# Antibody contacts on the HTH domain of Rv0324

The binder, an antibody Fv, covered a mostly polar surface on the arsR-type domain of Rv0324, an HTH-type transcriptional regulator from Mycobacterium tuberculosis. This surface ran from the end of one helix through a short loop into the next, then across neighbouring strands to another helix.

Target sequence: RKAALLDQVARVGKALANGRRLQILDLLAQGERAVEAIATATGMNLTTASANLQALKSGGLVEARREGTRQYYRIAGEDVARLFALVQVVADEHL

Starting binder: VH: QITLKESGPTLVKPTQTLTLTCTFSGFSLNPSLTAFSWIRQPPGKALEWLALIGLGNKKNNNPSLKSRLTVTKDTSKNQVVLTMTNMDPVDTATYYCARRFPSGTFDYWGQGTLVTVSS VL: DIQMTQSPSSLSTSVGDRVTITCRASQGISEFLAWYQQKPGKAPKLLIYEADSLKSGVASRFSGSGSGTDFTFTISSLQPEDVATYFCQQTLSLPPTFGQGTKLEIK

Predicted structure:
């Protein structure tokens, strides 16, 4: 129903409502990266990066895959990439 | 089979604008979820990264060339286009397009096109 | 920008010899380093990613090691077809930056 969909929409919004998570999305717009590379590039320790990546994944914004001993994250889809780009346009134009 | 091919002029005069097109095909991944870069190599010199166009058309330019570079992606035409203004003889190089692979590497490259800038 | 410095700039050795090339980053890059082979007139070929991971289809005589700022690329037994220029790339951050290369020749 519509109420359940709006709860899901709110979950997406909640995942976006954090500057560190937005920093991760900005990095992943360049392509898929290992957790360690994300941590180093964003200045987070590994635990903090992992926690933020789990929050993004729970919000449907990123996907994980494992290759060997490394875990890689990517933006979940083109619709997510366009959403993130549009949010940045809104912020730039209205704030 | 994944392929990339650069096309465009091979001779450009100083001050002119260079436009290069990279045509890609055979990708098993959704090309709208793939980042591409332009990378050049002056004769006998190191590779120099120029620009990246990523997901959601996120663009990053080499800061040393920022104002001279424009990159666009048209996934409906399977093309990435580089425009570089105010060409100078020091810009003579082989220009490559490349796919950005996980871990920040470049696993597929075009053959490259030599662009000579001279009077 | 993270600068990459390779050593040596050229190397001449014999078939069957062990070859070692080094790459140093101007700041820590963890293991996010790649090695490429480039033959004259051709595009680079990715050999090793993440310092020590061999790309599929690459001969096992090629290997890499290191982390932080100091990295090593090794050919365990040089073959005639290995004549090329080899270079590293830091793969951590933009702009990605490349070593100047090591030209490898056979005596």
């Amino acid at each position: 129903r519509k109420a359940a969909l709006l709860d899901q929409v709110a979950r997406v919004g909640k995942a976006l409502a954090n500057g560190r998570r937005l920093q991760i999305l900005d990095l992943l717009a360049q392509g898929e990266r290992a957790v360690e590379a994300i941590a180093t590039a964003t200045g987070m320790n590994l635990t903090t990066a992992s926690a933020n990546l789990q929050a993004l994944k729970s919000g449907g914004l990123v996907e994980a895959r494992r290759e060997g001993t490394r875990q890689y994250y990517r933006i979940a889809g083109e619709d997510v990439a366009r959403l993130f780009a549009l949010v940045q346009v809104v912020a730039d134009e209205h704030l | 089979q994944i392929t990339l091919k650069e096309s465009g002029p091979t001779l450009v005069k100083p001050t002119q604008t260079l436009t290069l097109t990279c045509t890609f095909s055979g990708f098993s991944l959704n090309p709208s979820l793939t980042a591409f870069s332009w990378i050049r190599q002056p004769p006998g010199k190191a590779l120099e990264w120029l620009a990246l166009i990523g997901l959601g058309n996120k663009k990053n330019n080499n800061p040393s060339l920022k104002s001279r570079l424009t990159v666009t992606k048209d996934t409906s035409k399977n093309q990435v286009v580089l425009t570089m203004t105010n060409m100078d003889p020091v810009d003579t190089a082989t220009y490559y397009c490349a796919r950005r692979f996980p871990s920040g590497t470049f696993d597929y490259w075009g053959q490259g096109t030599l662009v000579t800038v001279s009077s | 920008d993270i600068q990459m410095t390779q050593s040596p700039s050229s190397l001449s050795t014999s078939v069957g010899d062990r070859v070692t090339i080094t790459c140093r980053a101007s700041q820590g890059i963890s293991e996010f380093l790649a090695w490429y082979q480039q033959k004259p007139g051709k595009a680079p070929k990715l050999l090793i990613y993440e310092a020590d991971s061999l790309k599929s289809g690459v001969a096992s005589r090629f290997s890499g090691s290191g982390s932080g700022t100091d990295f090593t690329f090794t050919i365990s037994s040089l073959q005639p077809e290995d004549v090329a220029t080899y270079f590293c790339q830091q793969t951590l951050s933009l702009p990605p930056t490349f070593g100047q290369g090591t030209k490898l020749e056979i005596k």

Residues are numbered sequentially along each chain, without an antibody numbering scheme. All structures and binding changes were computed, and none was confirmed by measurement.

## The CDR loops around target Gln30 to Arg33

The first mutant combined heavy-chain Leu33Phe and Arg100Ile with light-chain Glu31Ile. Here the replacements kept predicted binding about steady, and the starting design remained the running best. Originally, heavy-chain Leu33 lay against target Gly77 and Glu78, heavy-chain Arg100 hydrogen-bonded to the target's Gln30 backbone, and light-chain Glu31 formed a salt bridge with target Arg70. The mutant could not be placed reliably, so its contacts were unknown.

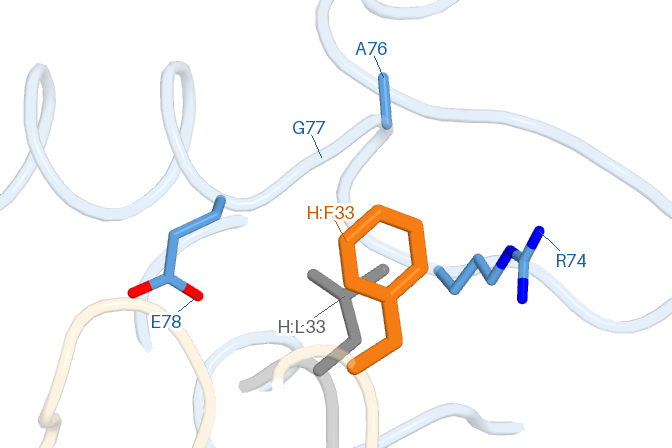
Heavy-chain Leu33Phe beside target Arg74, Gly77 and Glu78, with the old side chain gray, the new one orange and target residues blue. Only one of the repeated predictions is pictured each time, with dashes for its possible hydrogen bonds; only those that persist from model to model count as bonds in the text.

Heavy-chain Pro102Arg with Gly104Tyr was flagged for a large predicted affinity loss. The proline had rested on target Glu32 and Tyr72, while the glycine grazed target Arg33. Two bulky side chains may have been hard to fit into this version of CDR-H3, but no trustworthy pose supported an explanation.

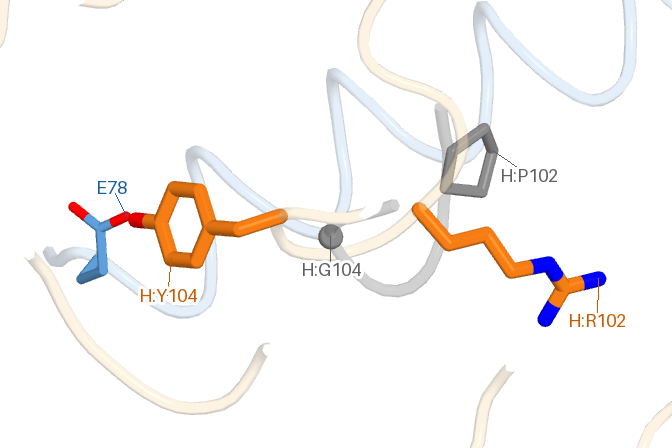
Heavy-chain Pro102Arg and Gly104Tyr with target Glu78, the old binder overlaid on the new pose.

Carrying heavy-chain Arg100Glu and Ser103Glu, the binder was predicted to attach less firmly. The arginine had sat near the like-charged target Arg33, and the serine had brushed target Glu32, Arg33 and Tyr72. Acidic side chains might suit target Arg33 yet repel its neighbour Glu32, although the mutant's placement was too uncertain to tell.

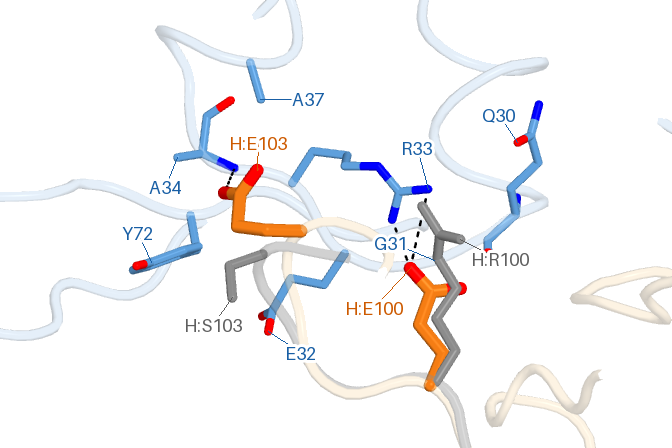
Heavy-chain Arg100Glu and Ser103Glu with target Gln30, Glu32, Arg33 and Tyr72.

Once heavy-chain Leu33Asp and Leu52His were made, the binder was expected to grip more loosely than the running best. The first leucine had covered target Gly77 and Glu78, and the second target Gln30. No dependable pose emerged, but lost nonpolar packing and an acid beside target Glu78 were plausible costs.

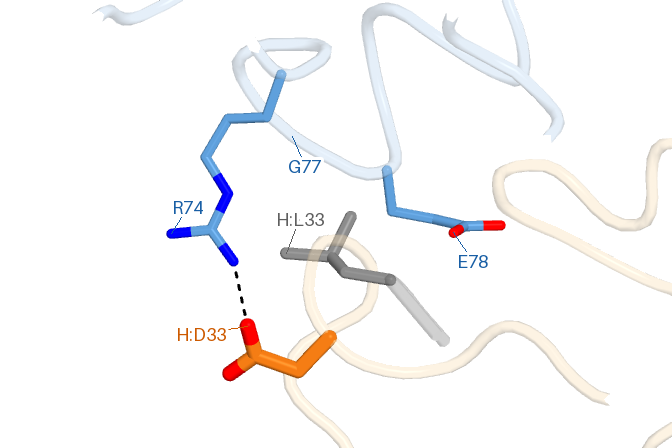
Heavy-chain Leu33Asp with target Arg74, Gly77 and Glu78.

Heavy-chain Ser103Lys with light-chain Phe32Lys was expected to weaken binding greatly. The serine had made only glancing contacts, whereas the phenylalanine had lain against target Glu36 and Ala37. A flexible lysine may have been a poor substitute for that flat ring, though the new contacts could not be established.

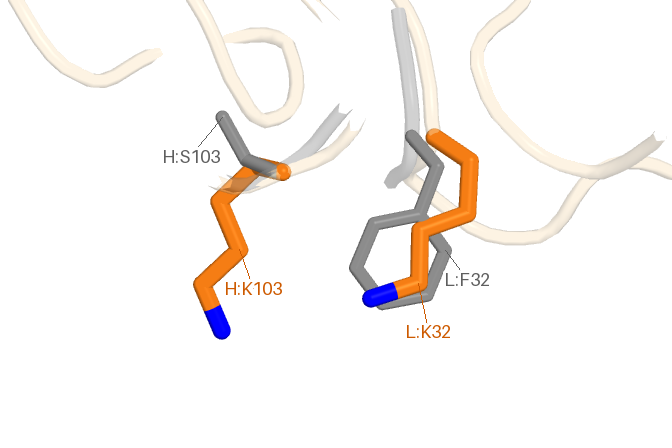
Light-chain Phe32Lys and heavy-chain Ser103Lys, with the old binder overlaid on the new pose and no target residue near enough to draw.

The next mutant carried heavy-chain Ala35Leu, Leu55Phe and Pro102Trp. Here the replacements lowered predicted binding sharply. The alanine had just reached target Gln30, and the proline had met target Glu32 and Tyr72. Heavy-chain Leu55 had nestled against target Ala29 and Ile75, sharing a backbone hydrogen bond with the former. All three side chains grew, suggesting crowding, but the model gave no reliable pose.

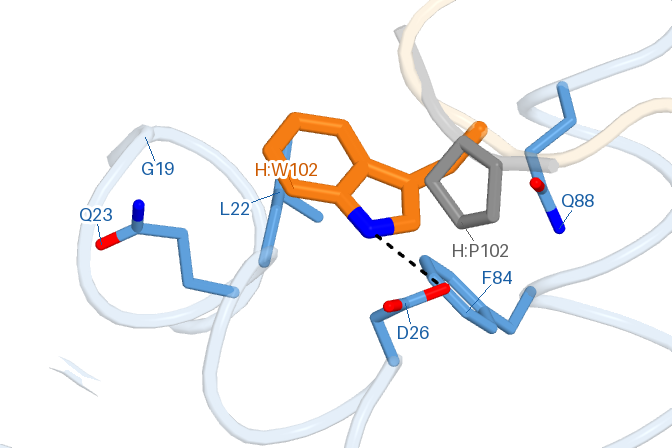
Heavy-chain Pro102Trp with target Leu22, Gln23, Asp26 and Phe84, the old binder overlaid on the new pose.

## The flanks at target Arg70 and Glu78

Heavy-chain Ser32Gly and Asn60Val with light-chain Glu31Ile were flagged for a large predicted affinity gain, and this mutant became the running best. The glycine gave up most of the serine's contact with target Glu78. The valine, like the asparagine, only skimmed target Gln30. The isoleucine stayed against target Arg70 but could not keep the salt bridge. These contacts did not explain the gain, and no single replacement could be credited.

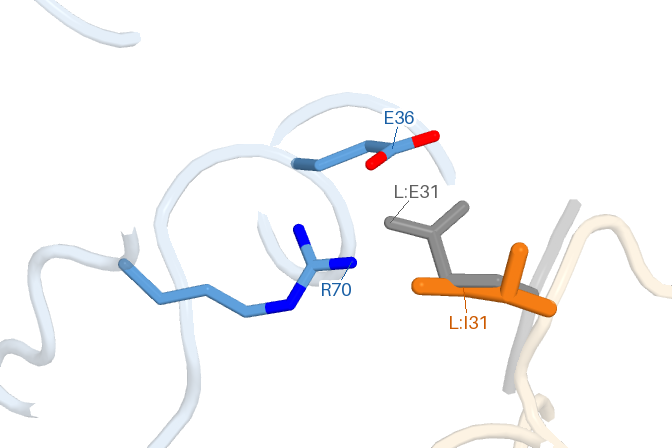
Light-chain Glu31Ile with target Glu36 and Arg70.

## CDR-H3 and its neighbours at the central loop

Carrying heavy-chain Ser103Gly and Gly104Tyr, the binder was predicted to attach about as firmly as the running best, and the pair was not kept. Both positions had scarcely reached the target before. Now the glycine formed a backbone hydrogen bond with target Glu32, while the tyrosine hydrogen-bonded to target Gln30 and leaned on Arg33. At target Glu78, heavy-chain Gly56 gained a hydrogen bond and heavy-chain Leu33 lost its packing. Added hydrogen bonds thus did not guarantee a better prediction.

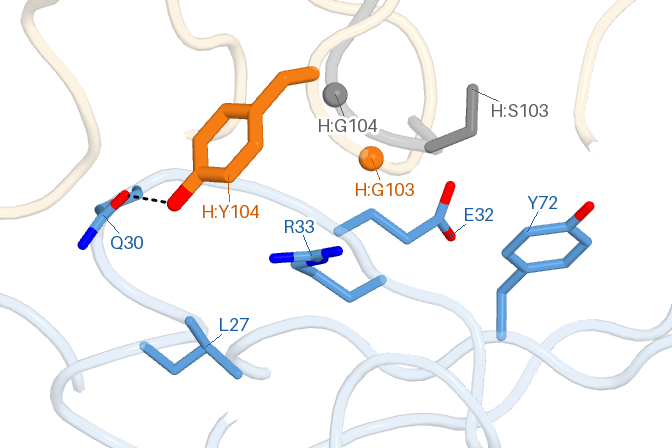
Heavy-chain Ser103Gly and Gly104Tyr with target Gln30, Glu32 and Arg33.

Once heavy-chain Leu33Met and Gly104Tyr were made, the binder was expected to grip more tightly, and it became the running best. The methionine kept the leucine's contacts with target Gly77 and Glu78. The tyrosine lay against target Gln30 and Arg33 and hydrogen-bonded to the glutamine, plausibly filling space that glycine had left empty. Heavy-chain Val60 also settled against target Gln30, although light-chain Thr91 lost its hydrogen bond to target Arg33. Since this tyrosine had brought no gain in earlier pairings, any benefit appeared to depend on its surroundings.

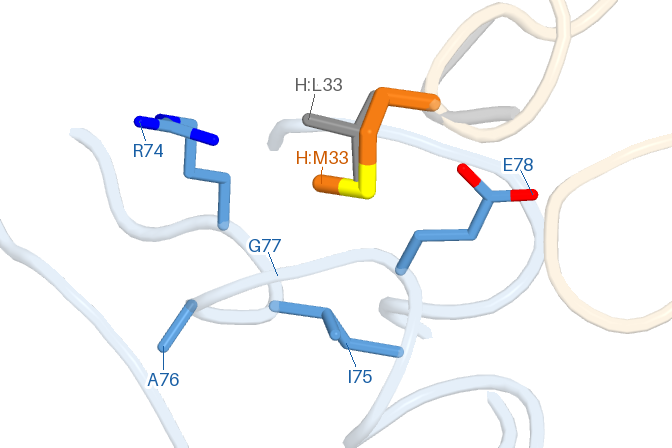
Heavy-chain Leu33Met with target Ile75, Gly77 and Glu78.

Heavy-chain Met33Leu and Tyr104Gly with light-chain Phe32Tyr were expected to weaken binding greatly. The reversions undid the previous step, removing the heavy-chain tyrosine's hold on target Gln30 and Arg33. The new light-chain tyrosine hydrogen-bonded to the backbone of target Ala37 but lacked the phenylalanine's contact with target Ala34, and light-chain Ser30 lost its bond to target Glu36. The loss exceeded the earlier gain, hinting that the added hydroxyl was also unhelpful.

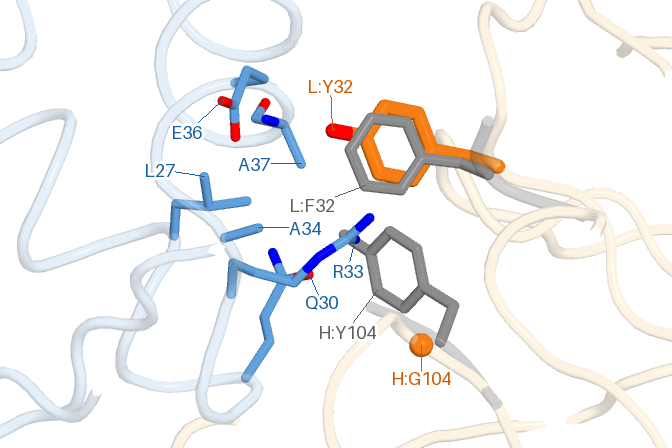
Light-chain Phe32Tyr and heavy-chain Tyr104Gly with target Gln30, Arg33, Ala34, Glu36 and Ala37.

Another mutant paired heavy-chain Arg100Leu with Pro102Arg. Here the replacements raised predicted binding, and both were carried forward. The leucine surrendered hydrogen bonds to the target backbone from Gln30 to Glu32, but removed a positive charge beside target Arg33. The new arginine kept the proline's packing, formed salt bridges with target Glu32 and Glu67, and hydrogen-bonded to target Tyr72, despite lying near target Arg65. Moving the charge toward acidic partners probably helped. Pro102Arg had fared badly while heavy-chain Arg100 was present, though that mutant differed elsewhere too.

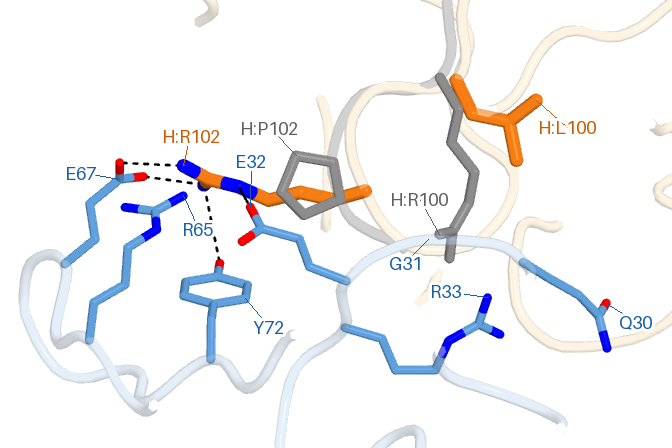
Heavy-chain Arg100Leu and Pro102Arg with target Glu32, Arg33, Arg65, Glu67 and Tyr72.

## Heavy-chain contacts with target Asp26, Glu32 and Glu78

Heavy-chain Gly32Asn with Lys58Gln was flagged for a predicted affinity loss. The asparagine packed against and hydrogen-bonded to target Glu78, which glycine had hardly reached. The glutamine exchanged the lysine's salt bridge to target Asp26 for hydrogen bonds, and heavy-chain Arg102 lost its bond to target Tyr72. Losing the charge pair may have outweighed the additions.

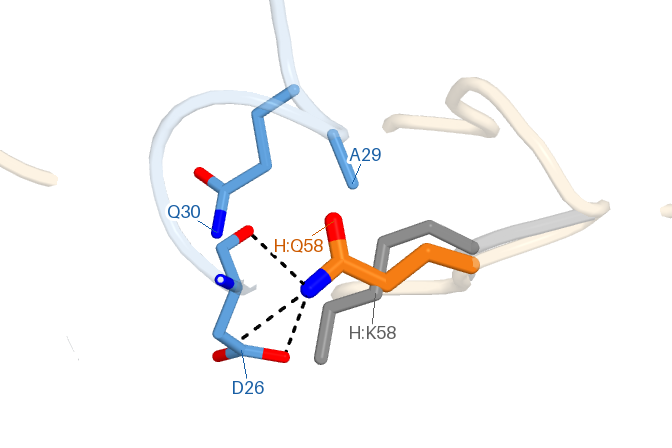
Heavy-chain Lys58Gln with target Asp26, Ala29 and Gln30.

Carrying heavy-chain Lys58Tyr and Tyr104His, the binder was predicted to attach far less firmly. The histidine preserved the old ring's contacts with target Gln30 and Arg33, while the new tyrosine offered hydrogen bonds in place of the salt bridge to target Asp26. Farther away, light-chain Tyr49 lost its hydrogen bond to target Glu67, and light-chain Asp52 its salt bridge to target Arg70. This again suggested that the lysine mattered, although it was never replaced alone.

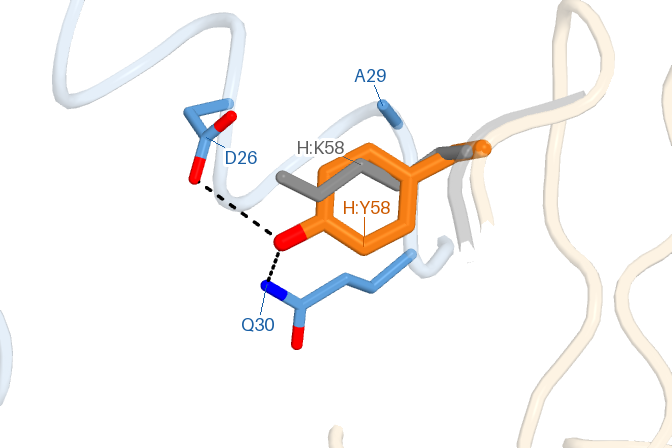
Heavy-chain Lys58Tyr with target Asp26, Ala29 and Gln30.

Once heavy-chain Gly32Ser and Ser103Gly were made, the binder was expected to grip slightly more tightly than the running best, and both were kept. The restored serine packed against target Glu78 and hydrogen-bonded to it. The glycine retained an existing backbone bond to target Glu32, which required no side chain. Light-chain Phe32 and Leu92 also gained packing on target Ala34 and Ala37, respectively. The small gain could not be assigned to either replacement.

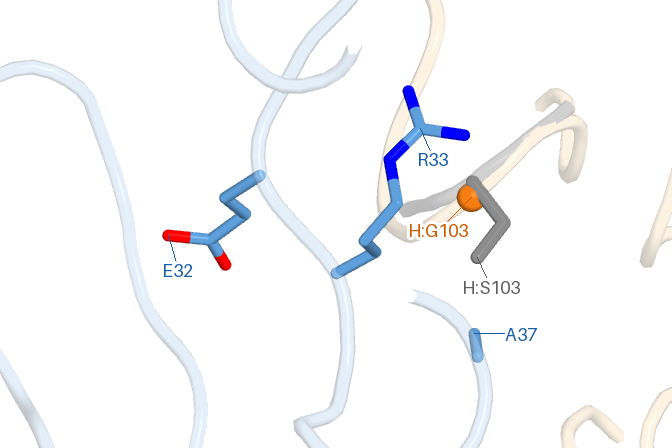
Heavy-chain Ser103Gly with target Glu32, Arg33 and Ala37.

## The whole interface

That mutant was the overall best, with a confidently modelled interface and far better predicted binding than the start. It carried heavy-chain Leu33Met, Asn60Val, Arg100Leu, Pro102Arg, Ser103Gly and Gly104Tyr, plus light-chain Glu31Ile.

Final binder: VH: QITLKESGPTLVKPTQTLTLTCTFSGFSLNPSMTAFSWIRQPPGKALEWLALIGLGNKKVNNPSLKSRLTVTKDTSKNQVVLTMTNMDPVDTATYYCARLFRGYTFDYWGQGTLVTVSS VL: DIQMTQSPSSLSTSVGDRVTITCRASQGISIFLAWYQQKPGKAPKLLIYEADSLKSGVASRFSGSGSGTDFTFTISSLQPEDVATYFCQQTLSLPPTFGQGTKLEIK

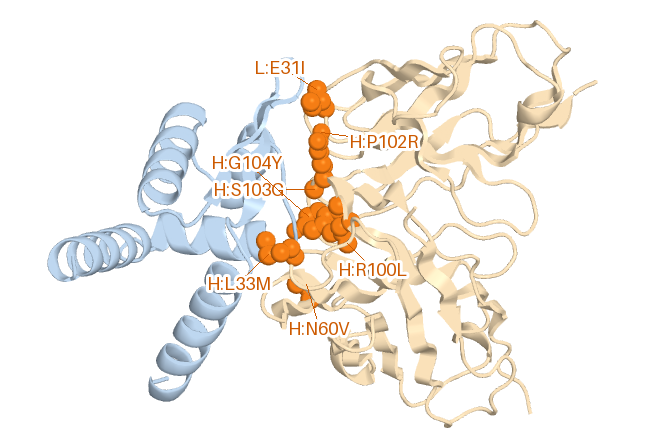
The final complex, with the target pale blue, the binder pale orange and side chains that differ from the start as orange spheres.

On the heavy chain, the predictions favored positive charges facing the target's acids: Lys58 at target Asp26, and Arg102 at target Glu32 and Glu67, accompanied by an uncharged residue at 100. They favored heavy-chain Tyr104 across target Gln30 and Arg33, next to a small residue at 103. Nonpolar heavy-chain residues at 33, 52, 55 and 60 covered target Ala29, Gln30, Ile75 and Gly77, while heavy-chain Ser32 bonded to target Glu78.

On the light chain, the favored design set Phe32 against target Ala34, Glu36 and Ala37, and surrounded target Arg70 with light-chain Ile31, Glu50 and Asp52.

The predictions disfavored combinations that put acids into CDR-H3, made the heavy-chain packing residues polar, enlarged heavy-chain positions 35, 55 and 102 together, or replaced heavy-chain Lys58 or light-chain Phe32. Because every mutant carried several replacements, these preferences applied more securely to combinations than to single residues.